# Reviewing a minibinder interface on a Stenotrophomonas Arc-like protein

The target was an Arc-like DNA binding domain-containing protein from Stenotrophomonas, and the sequence used may cover only one domain of it.

Target sequence: MSTPDTQFKLRLPADLKQKLERESEVAGRSLSAEIVHRLESSFSAASAVPGVMGLRAEIAVRRELANSTVAMLSRACAELVERRDNGGTGSYPRQAAGRTVEEALADAEDARDMFQRVVDAATLLLSELSIAEAKGEMVDLDEIRKRAKAWGVLH

Starting design, a 65-residue minibinder: MSSLAERRAENKKLVELYKEDLQEAFSSLLSENASEEEKERVKAFIDEMVPIFEEIFERDLEAAA

This is the structural model for those sequences.
């Protein structure tokens, strides 16, 4: 028999209720569903939802965000290269005292490369999860989560 | 389909999202032993990137017009 939903009363601070209402609207689910979702997420994936599905979702979201940041930083690098090569003029913040367009470019390249490593690490972890699922093999979710944190994919 | 004003509002939200992503990533990667100078360099870098992201998005809107 499946576990049916039950009811109970819960008092919430007004500001917390308001935040949950906004998040449920964004997510396209009821307030009750949003609360249940966040409570399930707050207990480890092993206790509330099949853990591999939850962990896969966390890593996939992080990979998508990191990849978007790589793309934006790559465009910023191209903009800084153009400014460097065309006289070094531009709207880069001169209020960051003493910083040159070359320093900004080097930092942007370093940041892009860092986020690319996050994308690559997340891709490897997602591939590992997909392979285990395809083979019907058990996955040590704590070990994967530990690696994800060490690699900057998760916090 | 979206108006120009709606696209600009969306781009402003995206710039804030990228700014927050950079802040979180560098905050989690900085060691507890990171000097105040290193922390200030990261803050300056992030502040430098925001207007560049804004210019890129404005250029995209002009190209689509």
């Amino acid at each position: 028999m499946s576990t049916p939903d039950t009811q109970f009363k819960l008092r919430l601070p007004a500001d917390l209720k308001q935040k949950l209402e906004r998040e449920s609207e964004v997510a396209g689910r009821s307030l009750s569903a949003e609360i249940v979702h966040r409570l399930e997420s707050s207990f480890s994936a092993a206790s509330a939802v099949p853990g591999v599905m939850g962990l896969r979702a966390e890593i996939a979201v992080r990979r998508e965000l990191a990849n978007s940041t790589v793309a934006m930083l790559s465009r910023a690098c191209a903009e800084l290269v153009e400014r460097r090569d065309n006289g070094g003029t531009g709207s880069y913040p001169r209020q960051a005292a003493g910083r040159t367009v070359e320093e900004a470019l080097a930092d942007a390249e370093d940041a892009r490369d860092m986020f690319q490593r996050v994308v690559d690490a997340a891709t490897l972890l997602l591939s590992e999860l997909s392979i285990a699922e395809a083979k019907g093999e058990m996955v040590d979710l704590d070990e994967i989560r530990k690696r994800a944190k060490a690699w900057g994919v998760l916090h | 389909m979206s108006s120009l004003a709606e696209r600009r509002a969306e781009n402003k939200k995206l710039v804030e999202l990228y700014k927050e992503d950079l802040q979180e990533a560098f905050s989690s990667l900085l060691s507890e032993n990171a000097s105040e100078e290193e922390k200030e360099r990261v803050k300056a870098f992030i502040d430098e990137m925001v207007p560049i992201f804004e210019e890129i998005f404005e250029r995209d809107l002009e190209a689509a017009a």

The site was mostly helical. The target's Met72, Leu73, Ala76, Leu80, Ala108, Ala111, Met114 and Phe115 formed a nonpolar surface, bordered by its charged Arg62, Arg75, Glu79, Arg83, Arg99 and Asp107. The binder laid two helices against it, the first contributing residues from Tyr18 to Leu29 and the second from Arg41 to Asp60.

Every structure and binding outcome here was predicted by computation, and none was measured. Each round made several substitutions in the best design so far and was compared with it.

## The second helix and the charged border

Round 1 made F26L/E55D/I56V. The binder's Phe26 had rested on the target's Ala111 and Met114, Glu55 had paired with its Arg83, and Ile56 had covered its Met72 and Arg75. Modelled in complex, the variant seemed a much weaker binder. Asp55 kept the salt bridge, but Leu26 only grazed Met114, Val56 lost Met72, and the binder's Arg41 lost its bridge to the target's Asp107. Shortening three side chains together may have loosened the fit.

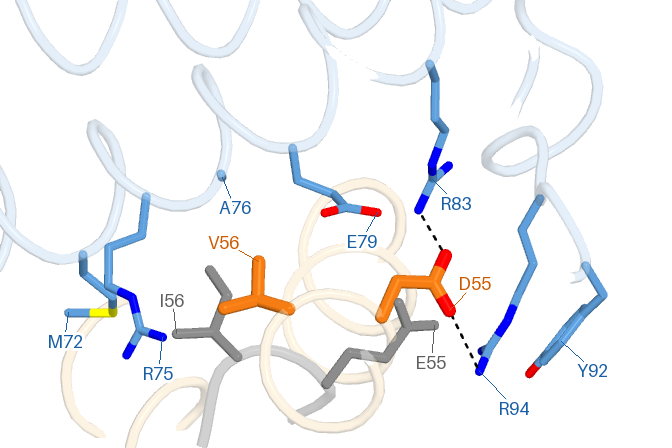
E55D/I56V near the target's Met72, Arg75, Glu79 and Arg83, with old side chains gray, new ones orange and target residues blue. In every panel, a dashed line is a polar contact in that particular model; only those that persist from model to model count as bonds in the text.

Round 2 made D21E/E48S/I52V/R59Y. Asp21, Glu48 and Arg59 had formed salt bridges with the target's Arg62, Arg99 and Glu79 respectively, while Ile52 had sat against its Ala76, Glu79 and Leu80. The combination was predicted to weaken binding greatly. The binder shifted and all three bridges disappeared, with Glu21 hydrogen bonding to the target's Ser68 instead. Val52 hardly reached Leu80, so lost charge pairing and lost packing probably both contributed.

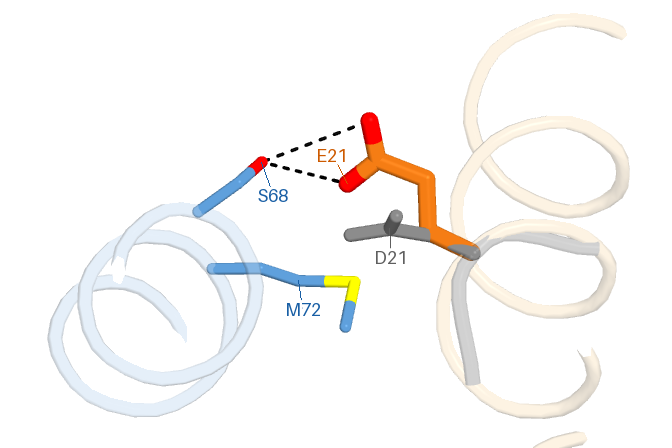
D21E near the target's Ser68 and Met72, with the two designs superposed.

In round 3, E48R/F53L/E55D/F57R replaced the binder's partners for the target's Arg99 and Arg83, along with Phe53 and Phe57, which both touched its Met72. This was probably a far worse binder. No reliable placement emerged, so the new contacts were unknown. Arg48 would have faced a like charge, and Arg57 would have brought charge to a nonpolar contact.

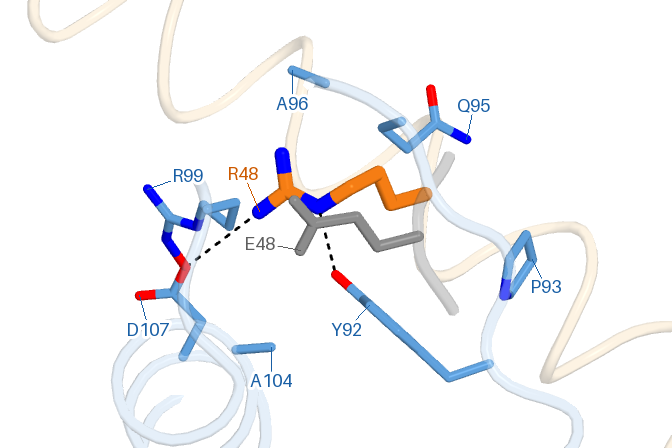
E48R near the target's Pro93, Ala96 and Arg99.

Round 4 made A44E/E48D/I52T/E55S. Ala44 had only brushed the target's Arg99, beside the Glu48 bridge, while Ile52 and Glu55 had met its Leu80 and Arg83 respectively. With these substitutions, predicted affinity fell steeply, and the binder could not be positioned with confidence. Threonine is smaller and more polar than isoleucine, a plausible mismatch for that surface, and serine cannot form a salt bridge.

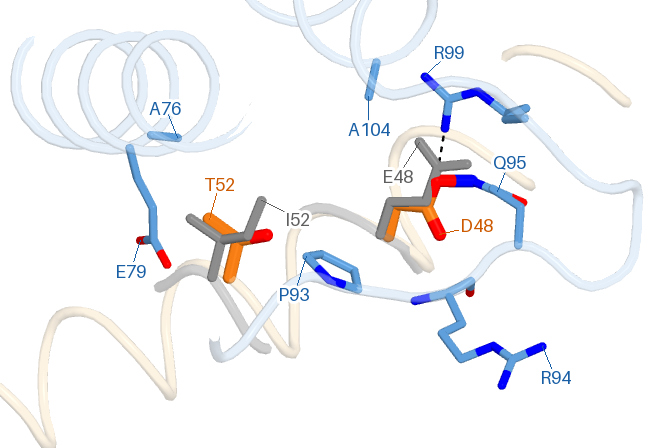
E48D/I52T near the target's Ala76, Glu79, Pro93 and Arg99.

## The nonpolar centre and the Arg99 loop

Round 5 made L22R/E24L/F53M/I56L. Leu22 had touched the target's Phe115, Glu24 had hydrogen bonded to its His155, and Phe53 and Ile56 had shared its Met72. In the models, this binder fell far short of the best design so far and had no well-defined position. An arginine beside Phe115 and the loss of the ring at 53 were both plausible causes.

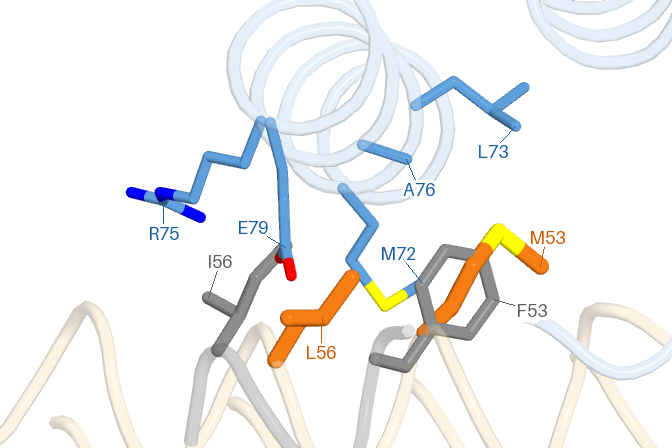
F53M/I56L near the target's Met72, Leu73 and Arg75.

Round 6 made E48D/P51Y/D60Y. Glu48 had lain along the target's Pro93 and Ala96 while pairing with Arg99, Pro51 had made no lasting contact, and Asp60 had paired with the target's Arg75. The variant's computed affinity was much lower. Asp48 kept its bridge, Tyr51 gained the target's Pro93 and Arg94, and Tyr60 hydrogen bonded to Arg75. Those gains may not have repaid the lost charge pair at 60, though the contacts did not explain so large a drop.

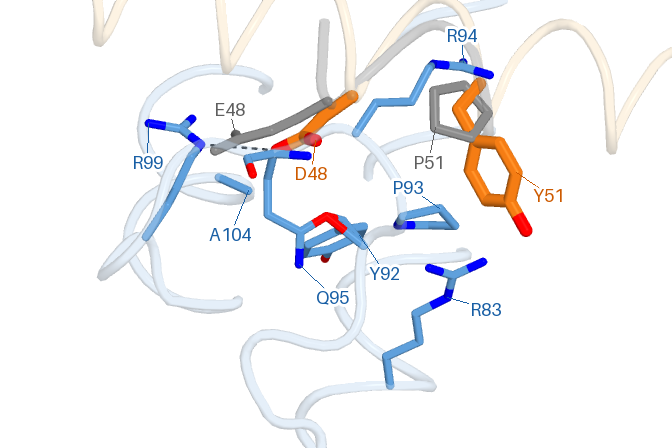
E48D/P51Y near the target's Tyr92, Pro93, Arg94 and Arg99.

In round 7, E48Q/P51K/F57Y/R59A changed the binder's partners for the target's Arg99 and Glu79, the uninvolved Pro51, and Phe57 on the target's Met72. The modelled variant appeared to bind far more weakly. Tyr57 held Met72 and Lys51 skimmed the target's Pro93, but Gln48 offered Arg99 only a hydrogen bond and Ala59 had no steady partner. Losing two salt bridges was the likeliest cost.

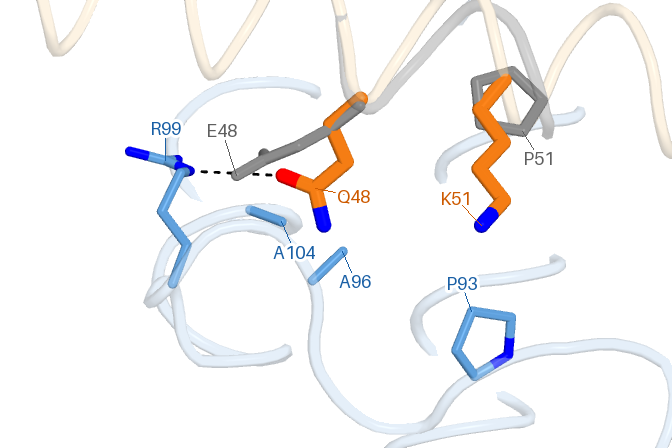
E48Q/P51K near the target's Pro93, Ala96 and Arg99.

Round 8 made F26L/A44L/F45Y. Phe26 and Phe45 had shared the target's Ala111, Phe45 also covering its Asp107 and Ala108, and Ala44 had sat at the fringe of its Arg99. The calculations predicted a large loss of binding and gave no dependable arrangement. Small target alanines leave a shallow bed suited to a flat ring, where tyrosine's hydroxyl may have lacked room or a partner. Leu44 might also have crowded Arg99.

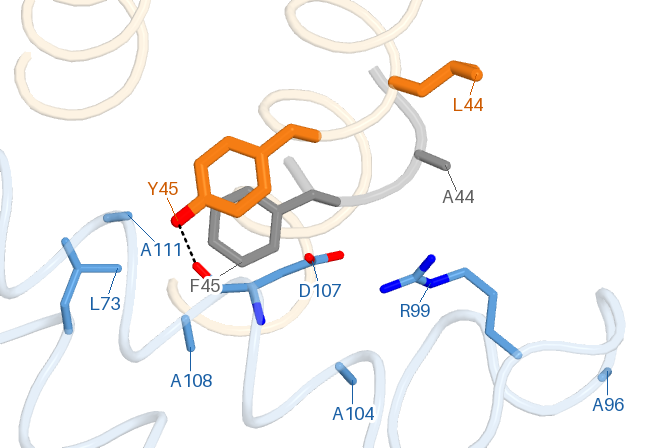
F45Y/A44L near the target's Arg99, Asp107, Ala108 and Ala111.

## The aromatic contacts and the His155 edge

Round 9 made Y18V/S28L/D60T. Tyr18 had hydrogen bonded to the target's Ser68 and covered its Thr69 and Met72, Ser28 had grazed its His155, and Asp60 had paired with its Arg75. The prediction was a much poorer binder, whose placement was uncertain. Threonine could not preserve the charge pair, making this another loss that involved Asp60, although the other substitutions could have contributed.

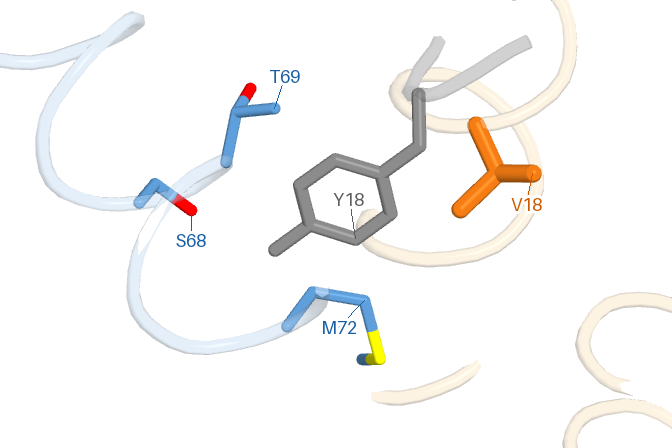
Y18V near the target's Ser68, Thr69 and Met72, with the two designs superposed.

Round 10 made S28Q/M49Y/F53K. Ser28 had been close to the target's His155, Met49 had lightly touched its Leu73, Ala76, Leu80 and Ala108, and Phe53 had lain on its Met72 and Leu73. Expected affinity dropped sharply, and no trustworthy complex was obtained. Lysine would be costly to bury there, and a rigid tyrosine may not have fitted where a flexible methionine had.

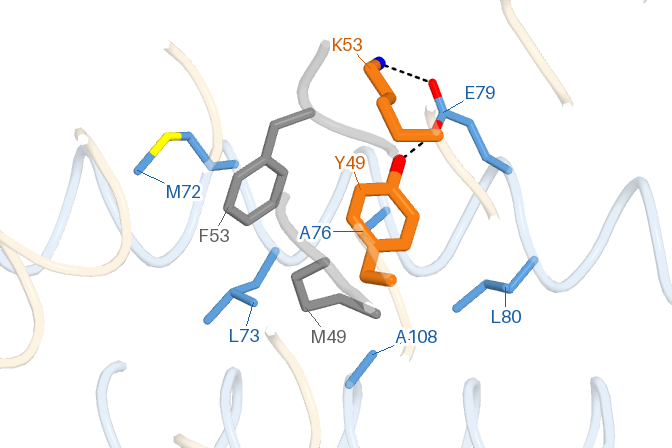
M49Y/F53K near the target's Met72, Leu73, Ala76 and Leu80.

In round 11, S28H/D47F/F53T changed Ser28 near the target's His155, Asp47, which had no steady contact, and Phe53 on the target's Met72 and Leu73. This binder was predicted to perform far below the best design so far. It moved, and His28 gained hydrogen bonds to the target's Arg62 and Val153 backbone, while Phe47 and Thr53 stayed out of contact. New bonds at the edge apparently could not replace central packing.

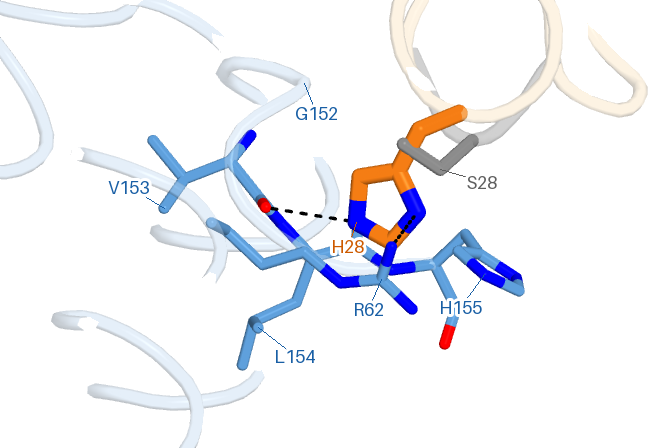
S28H near the target's Arg62, Val153 and His155, with the two designs superposed.

Round 12 made F26D/F45H/R59Y, replacing both rings on the target's Ala111 and the arginine paired with its Glu79. The variant's affinity seemed far lower in the prediction, which left its position unresolved. Aspartate and histidine are harder to strip of water than phenylalanine, so both were probably ill suited to this nonpolar patch.

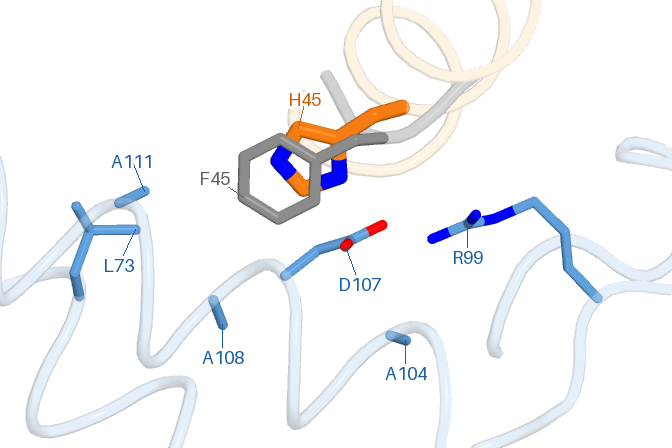
F45H near the target's Asp107, Ala108 and Ala111, with the two designs superposed.

## The first helix along Thr69 and Phe115

Round 13 made Y18D/D21L/E24S/P51A. Tyr18, Asp21 and Glu24 had supplied polar bonds to the target's Ser68, Arg62, Thr69 and His155, and Pro51 had no regular partner. In the modelled complex, the variant seemed about as good a binder. It shifted, with Asp18 touching the target's Met72 and Leu21 covering its Leu65, Ser68 and Met72. New nonpolar contact may have offset the lost bonds. The starting design remained the best design so far.

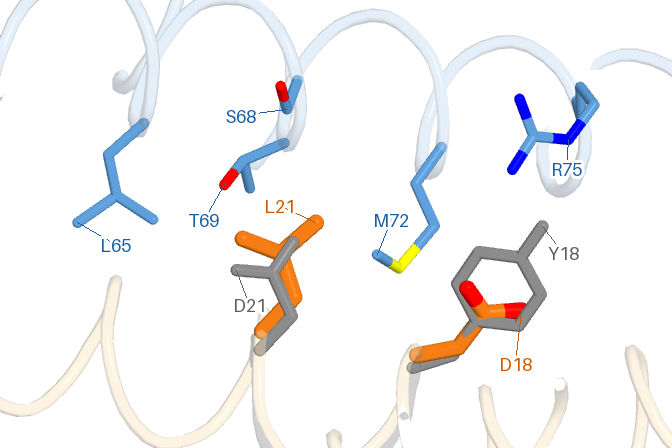
D21L/Y18D near the target's Leu65, Ser68, Thr69 and Met72, with the two designs superposed.

Round 14 made Y18I/E24N/A25L/F26L. Tyr18 and Glu24 had hydrogen bonded to the target's Ser68 and His155, Ala25 had touched its Phe115, and Phe26 its Ala111 and Met114. These substitutions were predicted to strengthen binding, and all were carried forward.

Ile18 kept the target's Thr69 and Met72, and Asn24 stayed against His155, both without the old hydrogen bonds. Leu25 reached beyond Phe115 to the target's Val118, while Leu26 only grazed Met114. Better nonpolar filling around 25 was a plausible reason, though no substitution was isolated. F26L, also present in two large losses, was evidently acceptable in this company.

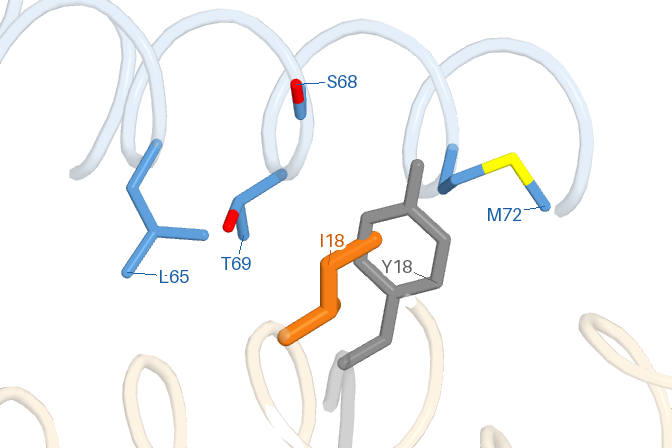
Y18I near the target's Leu65, Ser68, Thr69 and Met72.

Round 15 applied L25Q/L29D/F45R/E48P to that new design. Leu25 had covered the target's Phe115 and Val118, Leu29 its Met114, and Phe45 its Asp107, Ala108 and Ala111, while Glu48 had paired with its Arg99. The result was probably a far weaker binder. Gln25 gained hydrogen bonds to the target's Gly152 backbone and His155, and Arg45 bridged to its Asp107 and Asp110. However, contact with Val118 and both alanines went, as did the Arg99 bridge, and Asp29 scarcely met Met114. Again, polar gains seemed a poor exchange for nonpolar cover.

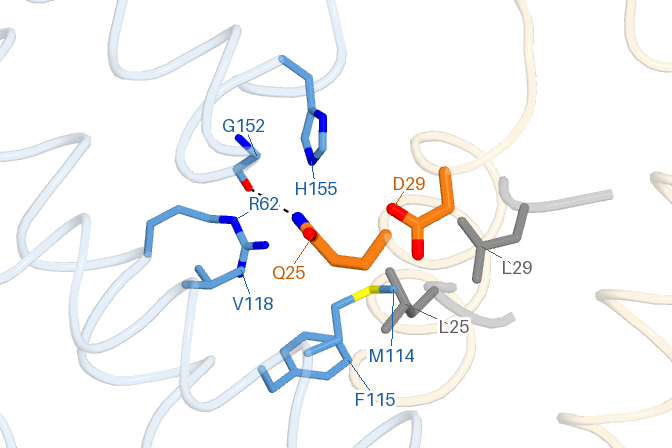
L25Q/L29D near the target's Met114, Phe115, Val118 and His155.

## The Arg62 corner and the methionine contacts

Round 16 made L17M/D21L/N24A/L29Y. Leu17 had skimmed the target's Leu65, Asp21 had bonded to its Arg62 and Thr69, Asn24 had touched its His155, and Leu29 its Met114. Predicted affinity fell a long way. Met17 and Ala24 made no steady contact, Leu21 touched only Leu65, and Tyr29 added the target's Gly152. Leu21 lacked the broader contact it had found in round 13, so the lost salt bridge may have gone uncompensated.

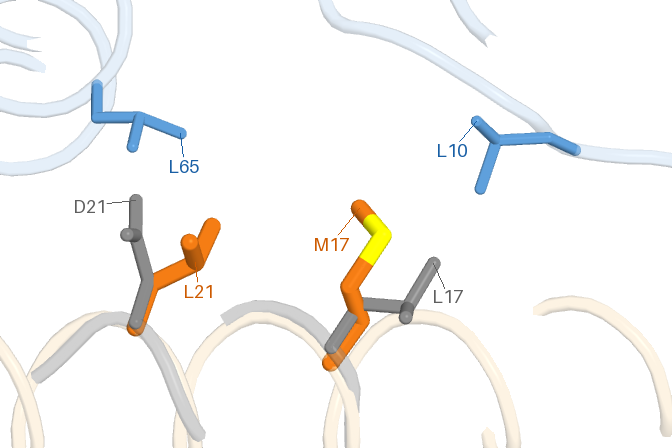
D21L/L17M near the target's Leu10 and Leu65, with the two designs superposed.

Round 17 made D21A/N24E/F53I/I56L. Asp21 had paired with the target's Arg62 and Asn24 had touched its His155. Phe53 had spanned the target's Met72, Leu73 and Ala76, and Ile56 its Met72, Arg75 and Glu79. This binder did much worse in the models than the best design so far. Glu24 took over the Arg62 bridge and Leu56 held Met72 and Arg75, but Ile53 kept only Met72. Reduced central packing was a likely cause, perhaps with Ala21's missing hydrogen bond to the target's Thr69.

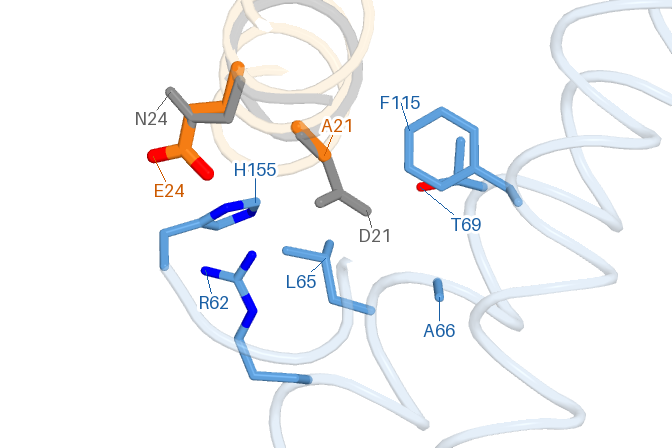
D21A/N24E near the target's Arg62, Thr69, Phe115 and His155.

Round 18 made L22M/L29K/I56L. Leu22 had touched the target's Thr69, Leu73 and Phe115, Leu29 its Met114, and Ile56 its Met72, Arg75 and Glu79. The variant's predicted affinity was higher, and it became the best design so far. Met22 kept only Phe115, Lys29 brushed Met114, Leu56 retained Met72 and Arg75, and the binder's Leu17 settled against the target's Leu65. These mostly reduced contacts did not explain the gain. I56L's earlier appearances had both involved replacing Phe53, which stayed in place here.

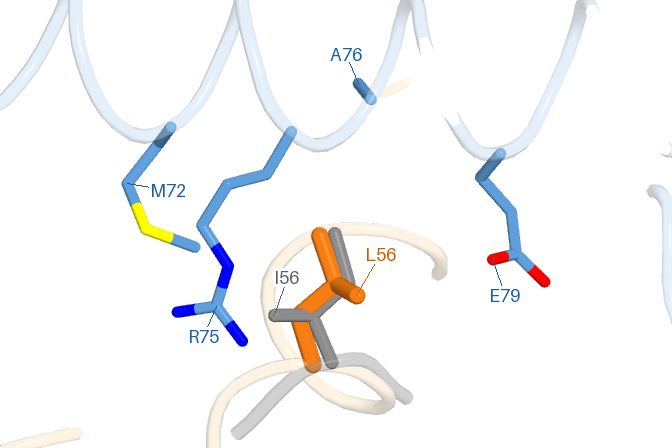
I56L near the target's Met72, Arg75, Ala76 and Glu79.

## What the target wants from a binder

The best design overall came from round 18 and carried Y18I/L22M/E24N/A25L/F26L/L29K/I56L. It was predicted to bind better than the start, with a confidently modelled interface.

Final design: MSSLAERRAENKKLVELIKEDMQNLLSSKLSENASEEEKERVKAFIDEMVPIFEELFERDLEAAA

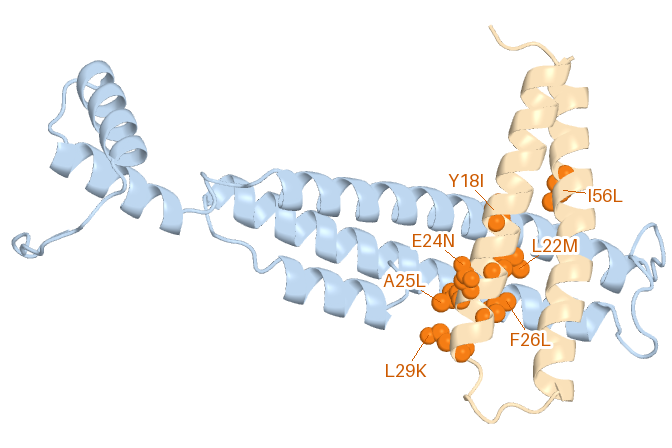
The final complex, with the target pale blue, the binder pale orange and side chains that differ from the start as orange spheres.

The predictions favored a nonpolar core on the binder's second helix: Phe45 over the target's Ala108 and Ala111, Ile52 against its Ala76 and Leu80, and Phe53 on its Met72 and Leu73. Phe57 and leucine or isoleucine at 56 completed the cover of Met72. Every variant that replaced Phe45, Ile52 or Phe53 was predicted to bind far worse, though always alongside other substitutions.

Around that core, the models favored complementary charges: the binder's Glu48 with the target's Arg99, Arg59 with its Glu79, and Asp60 with its Arg75. Asp21 against the target's Arg62 also looked worth keeping, since it was replaced without loss only in a shifted binding position.

The first helix allowed more change. The predictions favored a set of aliphatic side chains there, with Ile18 on the target's Thr69 and Met72, Met22 and Leu25 on its Phe115, and Leu26 by its Met114. The binder's peripheral positions 24 and 29 accepted polar residues. The changes to avoid, on this computed evidence, were shrinking the second helix's core side chains, putting polar groups on the nonpolar floor, and giving up that packing or the border salt bridges for new hydrogen bonds at the edge.